Biochemist: An arginine on one of the target's helices, with another right beside it, faces the sheet of our 76-residue minibinder. The target is a carboxymuconolactone decarboxylase family protein from Actinomycetes.

The target sequence is: MLSTGPDAAPSPLPAHVAAQADELDPHFGEYLRLQSRMRSVSGPGTLTVRERAFATMSVDVHYQTLEESFEVHVRRALGAGATEQDVRAVLRFNAQFGTTRAWRAWKALNALLVTA

The starting binder is: SDKVEILSVYEGPDVTAAKFEYKGKRYILYIYYEDGKETAVLFEVDEDKKSVTIVDKEDAKEVIKKAKEALEKRFQ

Predicted structure:
Amino acid sequence: MLSTGPDAAPSPLPAHVAAQADELDPHFGEYLRLQSRMRSVSGPGTLTVRERAFATMSVDVHYQTLEESFEVHVRRALGAGATEQDVRAVLRFNAQFGTTRAWRAWKALNALLVTA
Amino acid sequence: SDKVEILSVYEGPDVTAAKFEYKGKRYILYIYYEDGKETAVLFEVDEDKKSVTIVDKEDAKEVIKKAKEALEKRFQ
Repeated sequence: MLSTGPDAAPSPLPAHVAAQADELDPHFGEYLRLQSRMRSVSGPGTLTVRERAFATMSVDVHYQTLEESFEVHVRRALGAGATEQDVRAVLRFNAQFGTTRAWRAWKALNALLVTA
Repeated sequence: SDKVEILSVYEGPDVTAAKFEYKGKRYILYIYYEDGKETAVLFEVDEDKKSVTIVDKEDAKEVIKKAKEALEKRFQ
């Protein structure tokens, strides 16, 4: 039981996600909980939300996970104060590691930033 | 109408994203889960300007509240 009442400590995962993960594989659920805790660390020697979002966007570029994963990471960056110019700069920086992958990510980003 | 019309929902292990309409406007809400903390970020879609822009946190409060209520009913 990660939460047992109105005064209980916050759990690392929403209840419905925890239930799904534990049904699928409790060991994978432990990883999701650790991942969630690692994203909340702050202070000297840690990454800000914006920095983490840029890092995960970069991973999405190189694994070509350019659908929901990329979308949620780009939107996290924008929600943390990044501008459209900043997120485009991240993709531009990643072109040094593979221009075709970065080009495809640039097209995906355009679709996220405009509705046309 | 004062009701939220949910158009689609994406659920990942650490984020829920919902597209919806409310009071004649189209929105996308992202709820990020980070060790028990929820961070909600709201975007407004303007089809005429072909833009998707963040809604300032103070202006977003009512819309986020209504959208979360609709999402909770959907998960029941």

Structural biologist: All the structures and binding outcomes we discuss are computed, and none is measured.

Biochemist: The binder's Tyr10, on the first strand, rests against target Glu68. Which direction does binding move with tyrosine 10 to leucine?

Structural biologist: Sharply downward in the prediction, so the starting design remains the current lead. The variant has no reliable placement on the target. A purely nonpolar side chain is probably a poor neighbour for a glutamate.

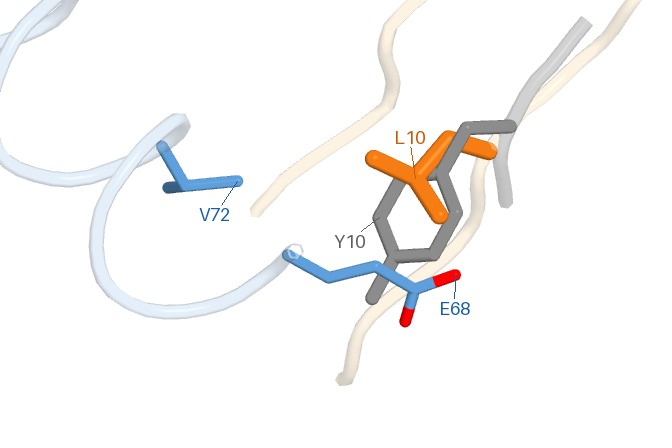
Tyrosine 10 to leucine, with the old side chain in gray, the new one in orange, and target Glu68 and Val72 in blue. Only one of the repeated predictions is pictured each time, with dashes for its possible hydrogen bonds; the text counts only contacts that most of the models share.

Biochemist: At that same spot against target Glu68, where does tyrosine 10 to arginine stand relative to the current lead?

Structural biologist: Far ahead in predicted binding, and it becomes the current lead. Arg10 still lies against target Glu68 and now forms salt bridges with it and Glu71. A long, positively charged side chain appears to complement this acidic patch.

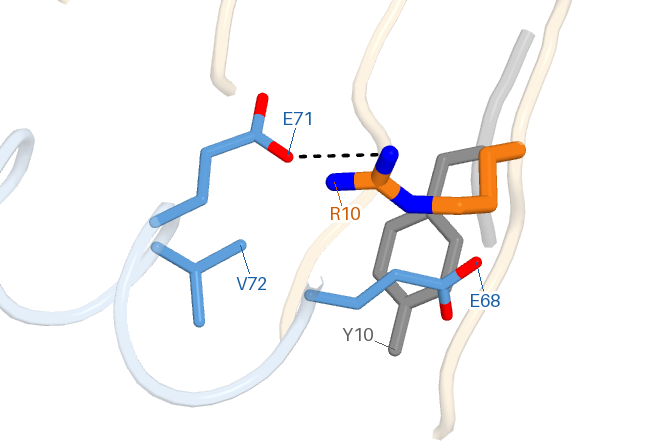
Tyrosine 10 to arginine, with target Glu68, Glu71 and Val72.

Biochemist: While Arg10 holds those glutamates, binder Val45 grazes target Thr115, and binder Ser51 grazes target Leu113, Val114 and Thr115. Is the interaction likely to be reinforced by combining arginine 10 to histidine, valine 45 to isoleucine and serine 51 to alanine?

Structural biologist: No, it is predicted to be badly undermined, and the set is dropped. His10 touches target Glu68 without the salt bridges, while Ile45 and Ala51 remain marginal. Histidine is shorter and mostly uncharged, which could explain the loss, though the trial doesn't separate the changes.

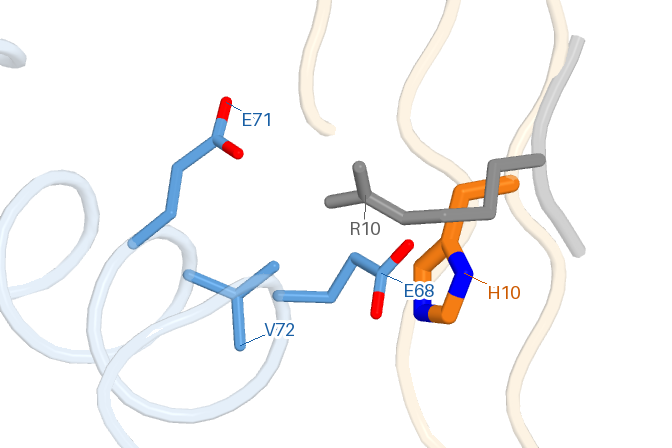
Arginine 10 to histidine, with target Glu68, Glu71 and Val72.

Biochemist: Gly36, in a binder loop, makes backbone hydrogen bonds with the backbone of target Ser11 and Pro12. After glycine 36 to glutamine, does the design bind more or less avidly?

Structural biologist: Less avidly, the prediction suggests, so glycine stays. Gln36 leans on target Ala9, but the backbone bonds are gone. Glycine's flexibility may help this version of the loop make them.

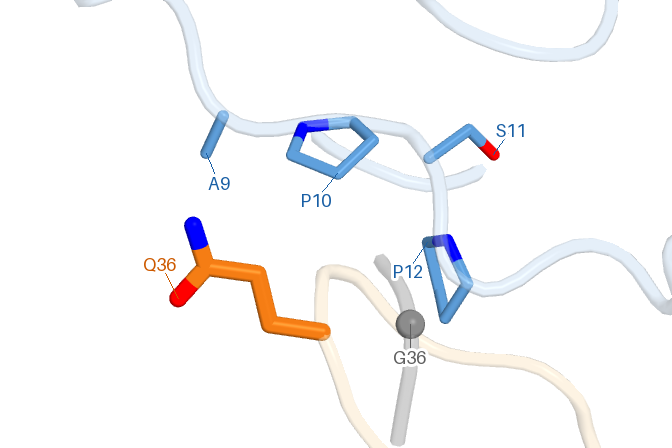
Glycine 36 to glutamine, with target Ala9, Pro10, Ser11 and Pro12.

Biochemist: The binder's Glu11, on the first strand, only brushes target His16 and Gln20. With glutamate 11 to asparagine, is binding tighter than in the current lead?

Structural biologist: No, it is predicted to be much weaker, and the change is discarded. Asn11 brushes only His16, and binder Lys50 loses its backbone hydrogen bond with target Thr115. Glutamate's reach or charge may matter, but such faint local contacts don't explain so large a drop.

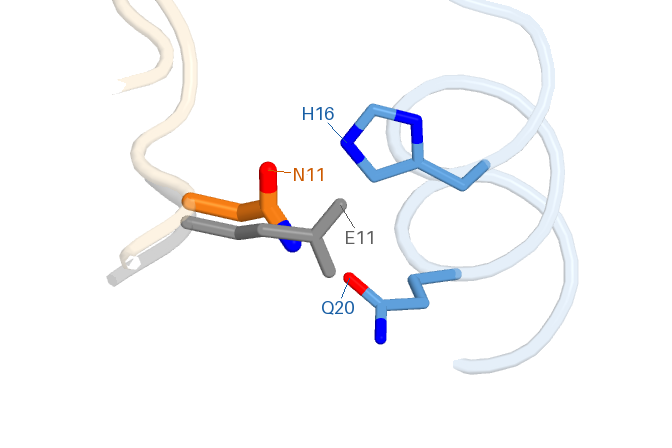
Glutamate 11 to asparagine, with target His16 and Gln20.

Biochemist: Ile54, on the binder's fifth strand, sits at the fringe of target Leu78 and Gly79. Is isoleucine 54 to leucine harmful or helpful to the complex?

Structural biologist: Neither; it is computed to be roughly neutral, and isoleucine stays. Leu54 makes the same light contacts, as one might expect of a similar side chain at the edge of the site.

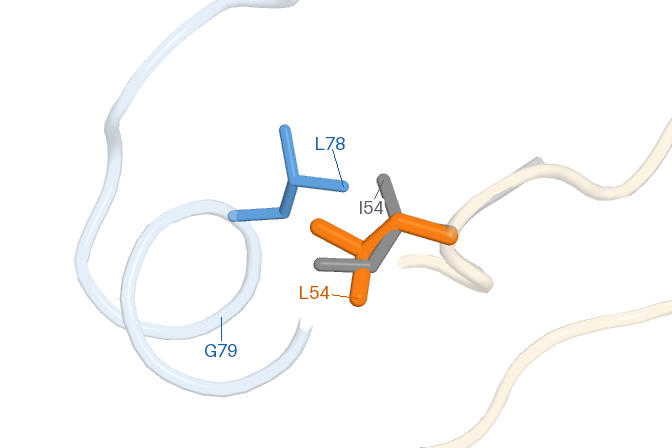
Isoleucine 54 to leucine, with target Leu78 and Gly79.

Biochemist: Glu47, in a binder loop, skims target Thr115 and Ala116. Which way does binding move with glutamate 47 to aspartate?

Structural biologist: Nowhere; predicted binding stays about flat, and the current lead stands. Asp47 skims only Thr115, and binder Tyr33 loses a backbone hydrogen bond to target Arg39 at no evident cost. Shortening a peripheral acid seems to matter little.

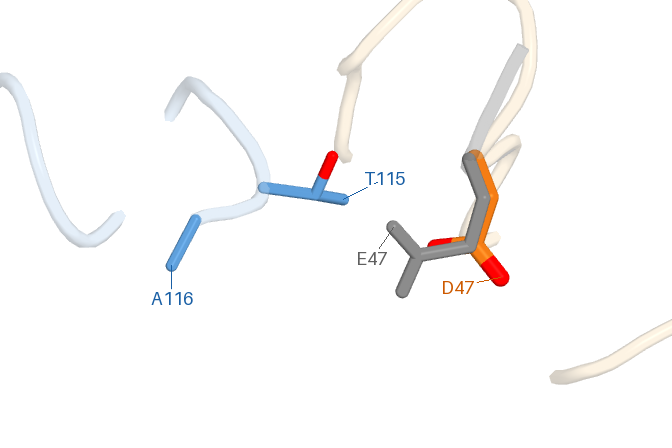
Glutamate 47 to aspartate, with target Thr115 and Ala116.

Biochemist: The binder's Thr39, on the fourth strand, sits against target Arg76. Where does threonine 39 to tryptophan stand relative to the current lead?

Structural biologist: Behind it in modelled binding, so threonine is kept. Trp39 finds no lasting target contact, and binder Asp35 comes away from target Arg37. Binder Glu34 gains a salt bridge with target Arg52, and binder Val52 meets target Arg75, but these evidently don't compensate. The large ring may fit poorly and shift the interface.

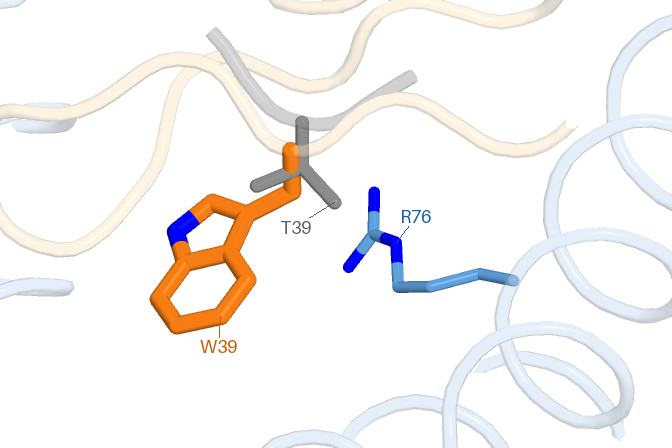
Threonine 39 to tryptophan, with target Arg76.

Biochemist: The binder's loop residue Asp35 has backbone hydrogen bonds with target Ser36 and lies against Arg37 and Ser40. Is the interaction likely to be reinforced by aspartate 35 to glycine?

Structural biologist: Yes, it is predicted to be reinforced, and this becomes the current lead. Gly35 gives up the packing but keeps the bonds to Ser36. Binder Tyr33 switches its backbone hydrogen bond from target Arg39 to Ser36, binder Glu34 settles against target Arg39, and binder Gly36 loses its bond with target Pro12. A more flexible loop may seat better against this helix.

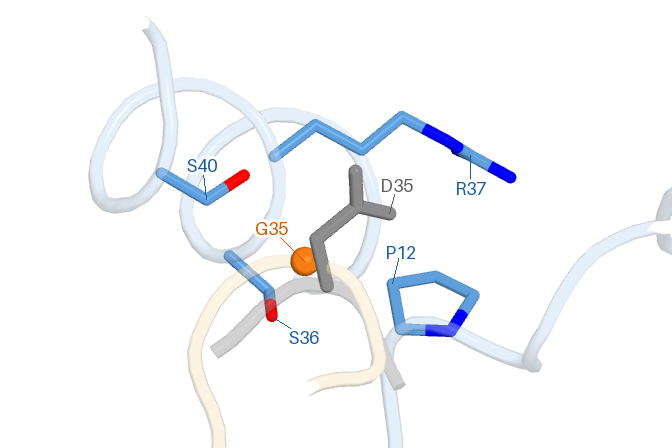
Aspartate 35 to glycine, with target Pro12, Ser36, Arg37 and Ser40.

Biochemist: On the binder, Glu11 now hydrogen-bonds to target His16, Tyr33 on the third strand rests on target Pro14, and Val41 on the fourth covers target Gly79. After glutamate 11 to valine, tyrosine 33 to glutamine and valine 41 to alanine, does it bind more or less avidly?

Structural biologist: Far less avidly, by the prediction, and none is kept. No dependable bound arrangement emerges. Removing a hydrogen-bonding group, a ring and some nonpolar bulk together is plausibly too much, but I can't apportion the blame.

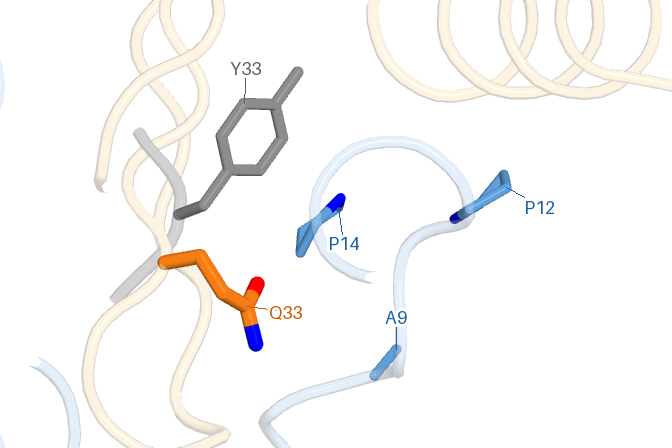
Tyrosine 33 to glutamine, with target Ala9, Pro12 and Pro14.

Biochemist: The binder's loop residue Asp14 forms a salt bridge with target Arg39. On its third strand, Tyr30 lies across target Glu71, Val72 and Arg75, hydrogen-bonding to the charged ones, while binder Glu34 touches target Arg39 and pairs with Arg76. Do aspartate 14 to asparagine, tyrosine 30 to serine and glutamate 34 to lysine together give tighter binding?

Structural biologist: No, predicted binding is far weaker, and the current lead stands. The variant's position is too uncertain to assign contacts. Losing the ring could contribute, as could making the binder more positive beside the target's arginines.

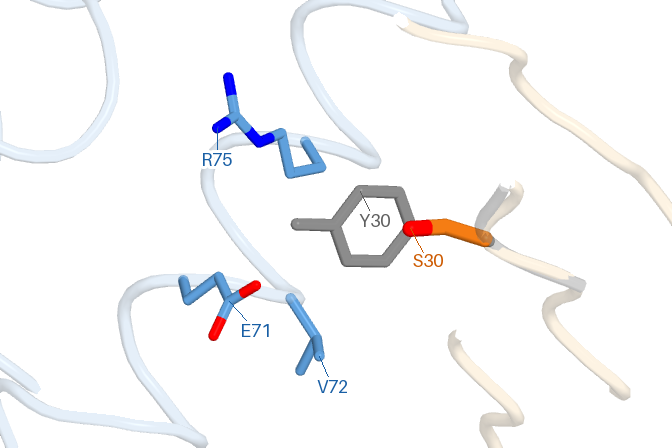
Tyrosine 30 to serine, with the variant laid onto the earlier design's pose beside target Glu71, Val72 and Arg75.

Biochemist: Take binder Tyr30 alone, with those contacts to target Glu71, Val72 and Arg75. Is tyrosine 30 to valine harmful or helpful?

Structural biologist: Very harmful, as computed, so tyrosine stays. Again the binder can't be placed with confidence. This change isolates Tyr30, and valine, like serine, presumably lacks the reach and broad face to span that part of the helix.

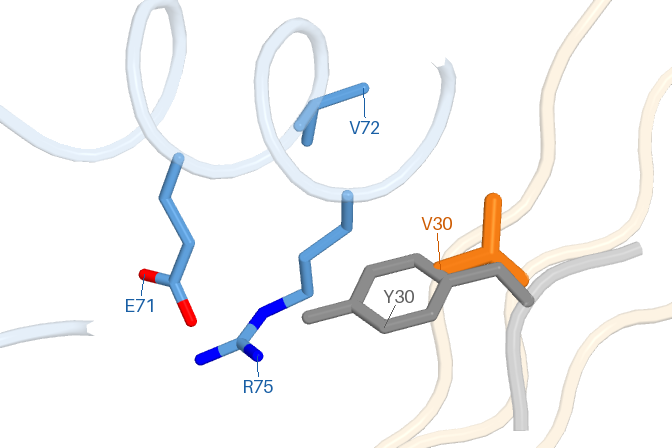
Tyrosine 30 to valine, with target Glu71, Val72 and Arg75.

Biochemist: In the binder's sheet, Ile28 grazes target Arg75, Asp46 grazes target Thr115, and Ser51 lightly meets target Leu113 through Thr115. Which direction does binding move with isoleucine 28 to leucine, aspartate 46 to leucine and serine 51 to arginine?

Structural biologist: Upward in the prediction, and all three enter the current lead. Leu28 still grazes target Arg75, Leu46 has no persistent contact, and Arg51 forms a salt bridge with target Glu84. That bridge is a plausible contributor, but no variant tests it alone.

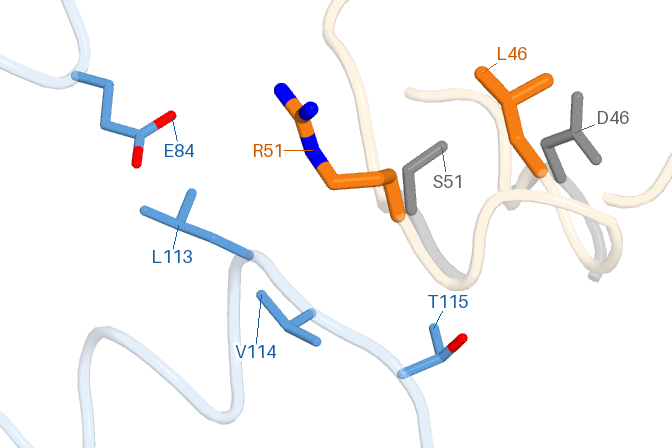
Serine 51 to arginine and aspartate 46 to leucine, with target Glu84, Leu113, Val114 and Thr115.

Biochemist: Binder Gly36 now only skims target Pro10, Ser11, Pro12 and Ser36. Where does glycine 36 to phenylalanine stand relative to the current lead?

Structural biologist: About level in predicted binding, so it isn't adopted. Phe36 nestles against target Pro10, Ser11, Pro12 and Arg37, while binder Tyr33 gains contact with target Val17 and a backbone hydrogen bond to Arg39. The extra packing may just offset lost flexibility. Glutamine's setback comes in a loop that still has Asp35, so the two aren't directly comparable.

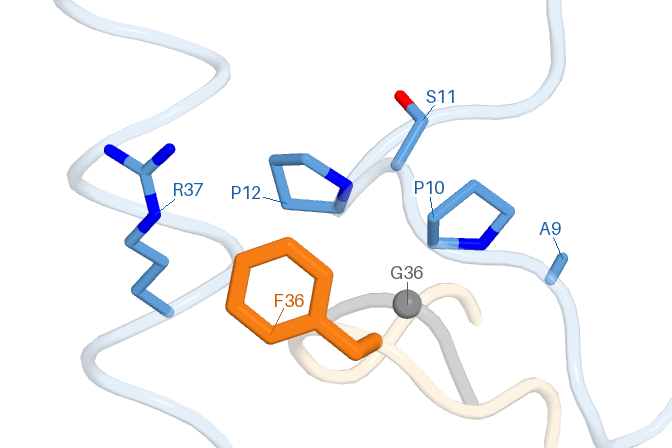
Glycine 36 to phenylalanine, with target Ala9, Pro10, Ser11, Pro12 and Arg37.

Biochemist: Tyr32, on the binder's third strand, presses against target Val72 and Arg76 and hydrogen-bonds to their backbone. Is the interaction likely to be reinforced by tyrosine 32 to serine?

Structural biologist: No, it is expected to be severely undermined, and serine is rejected. No trustworthy docking emerges. Serine has a hydroxyl but is probably too small to fill the ring's place against the helix.

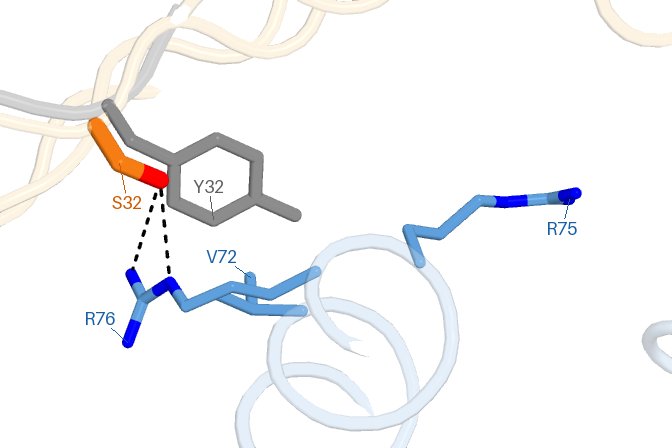
Tyrosine 32 to serine, with target Val72, Arg75 and Arg76.

Biochemist: Binder Asp14 lies against target Arg39 and pairs with its charge. After aspartate 14 to isoleucine, does the design bind more or less avidly?

Structural biologist: Apparently neither; modelled binding looks unchanged, and aspartate stays. Ile14 keeps the contact with Arg39 without the salt bridge. That bridge seems dispensable, perhaps because nonpolar contact with the arginine's long side chain serves about as well.

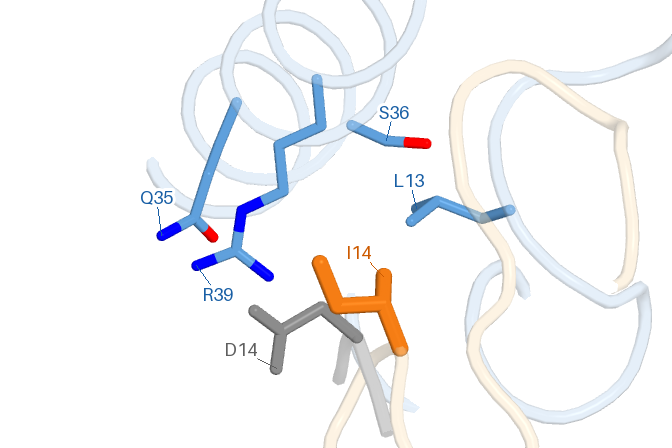
Aspartate 14 to isoleucine, with target Leu13, Gln35, Ser36 and Arg39.

Biochemist: Return to binder Tyr32, with its packing and hydrogen bonds at target Val72 and Arg76. Does tyrosine 32 to phenylalanine bind more tightly than the current lead?

Structural biologist: No, it is predicted to bind about as tightly, and tyrosine is retained. Phe32 loses the hydrogen bonds but lies against target Val72, Arg75 and Arg76. Taken with the serine result, this suggests the ring matters much more than the hydroxyl.

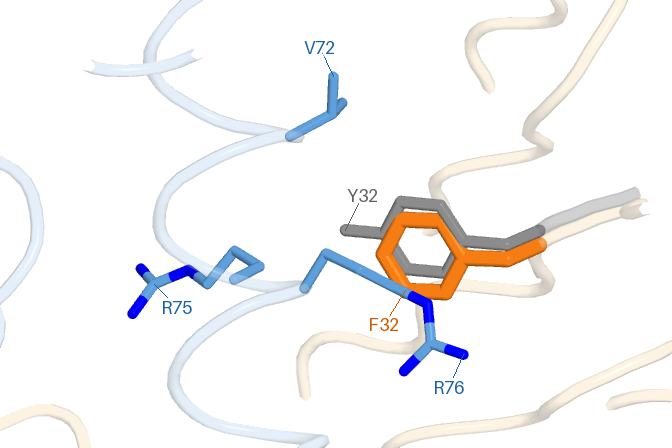
Tyrosine 32 to phenylalanine, with target Val72, Arg75 and Arg76.

Biochemist: Which design is best overall?

Structural biologist: The one combining tyrosine 10 to arginine, isoleucine 28 to leucine, aspartate 35 to glycine, aspartate 46 to leucine and serine 51 to arginine. Its predicted binding is far better than the starting design's, and its interface is modelled with confidence.

Its sequence is: SDKVEILSVREGPDVTAAKFEYKGKRYLLYIYYEGGKETAVLFEVLEDKKRVTIVDKEDAKEVIKKAKEALEKRFQ

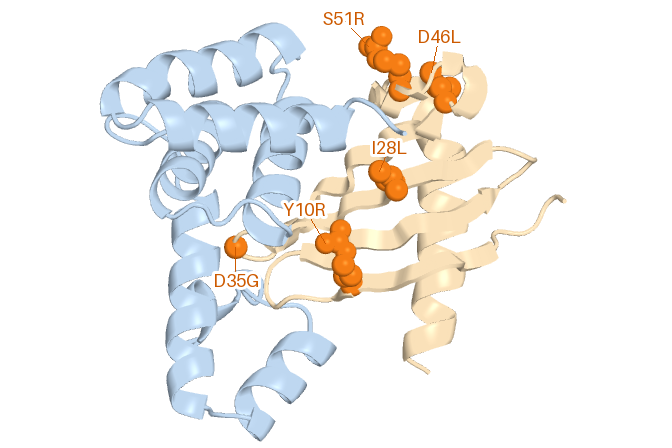
The whole final complex, with the target in pale blue, the binder in pale orange, and side chains that differ from the start as orange spheres.

Biochemist: What does this target want from a binder?

Structural biologist: The predictions favor aromatic rings at binder positions 30 and 32, against the target helix bearing Val72, Arg75 and Arg76. Tyrosine suits position 30, and either tyrosine or phenylalanine suits 32. They also favor arginine at binder position 10, facing target Glu68 and Glu71, glutamate at 11 near target His16, and glycine at 35 beside target Ser36. Arginine at 51, reaching target Glu84, is supported only together with leucines at 28 and 46.

On the binder, they argue against small side chains at 30 or 32, leucine at 10, asparagine at 11, tryptophan at 39 and, at least beside Asp35, glutamine at 36. Histidine at 10 is suspect too, though it appears only with other changes. Conservative swaps at 47 and 54, isoleucine at 14 and phenylalanine at 36 are tolerated but bring no predicted gain.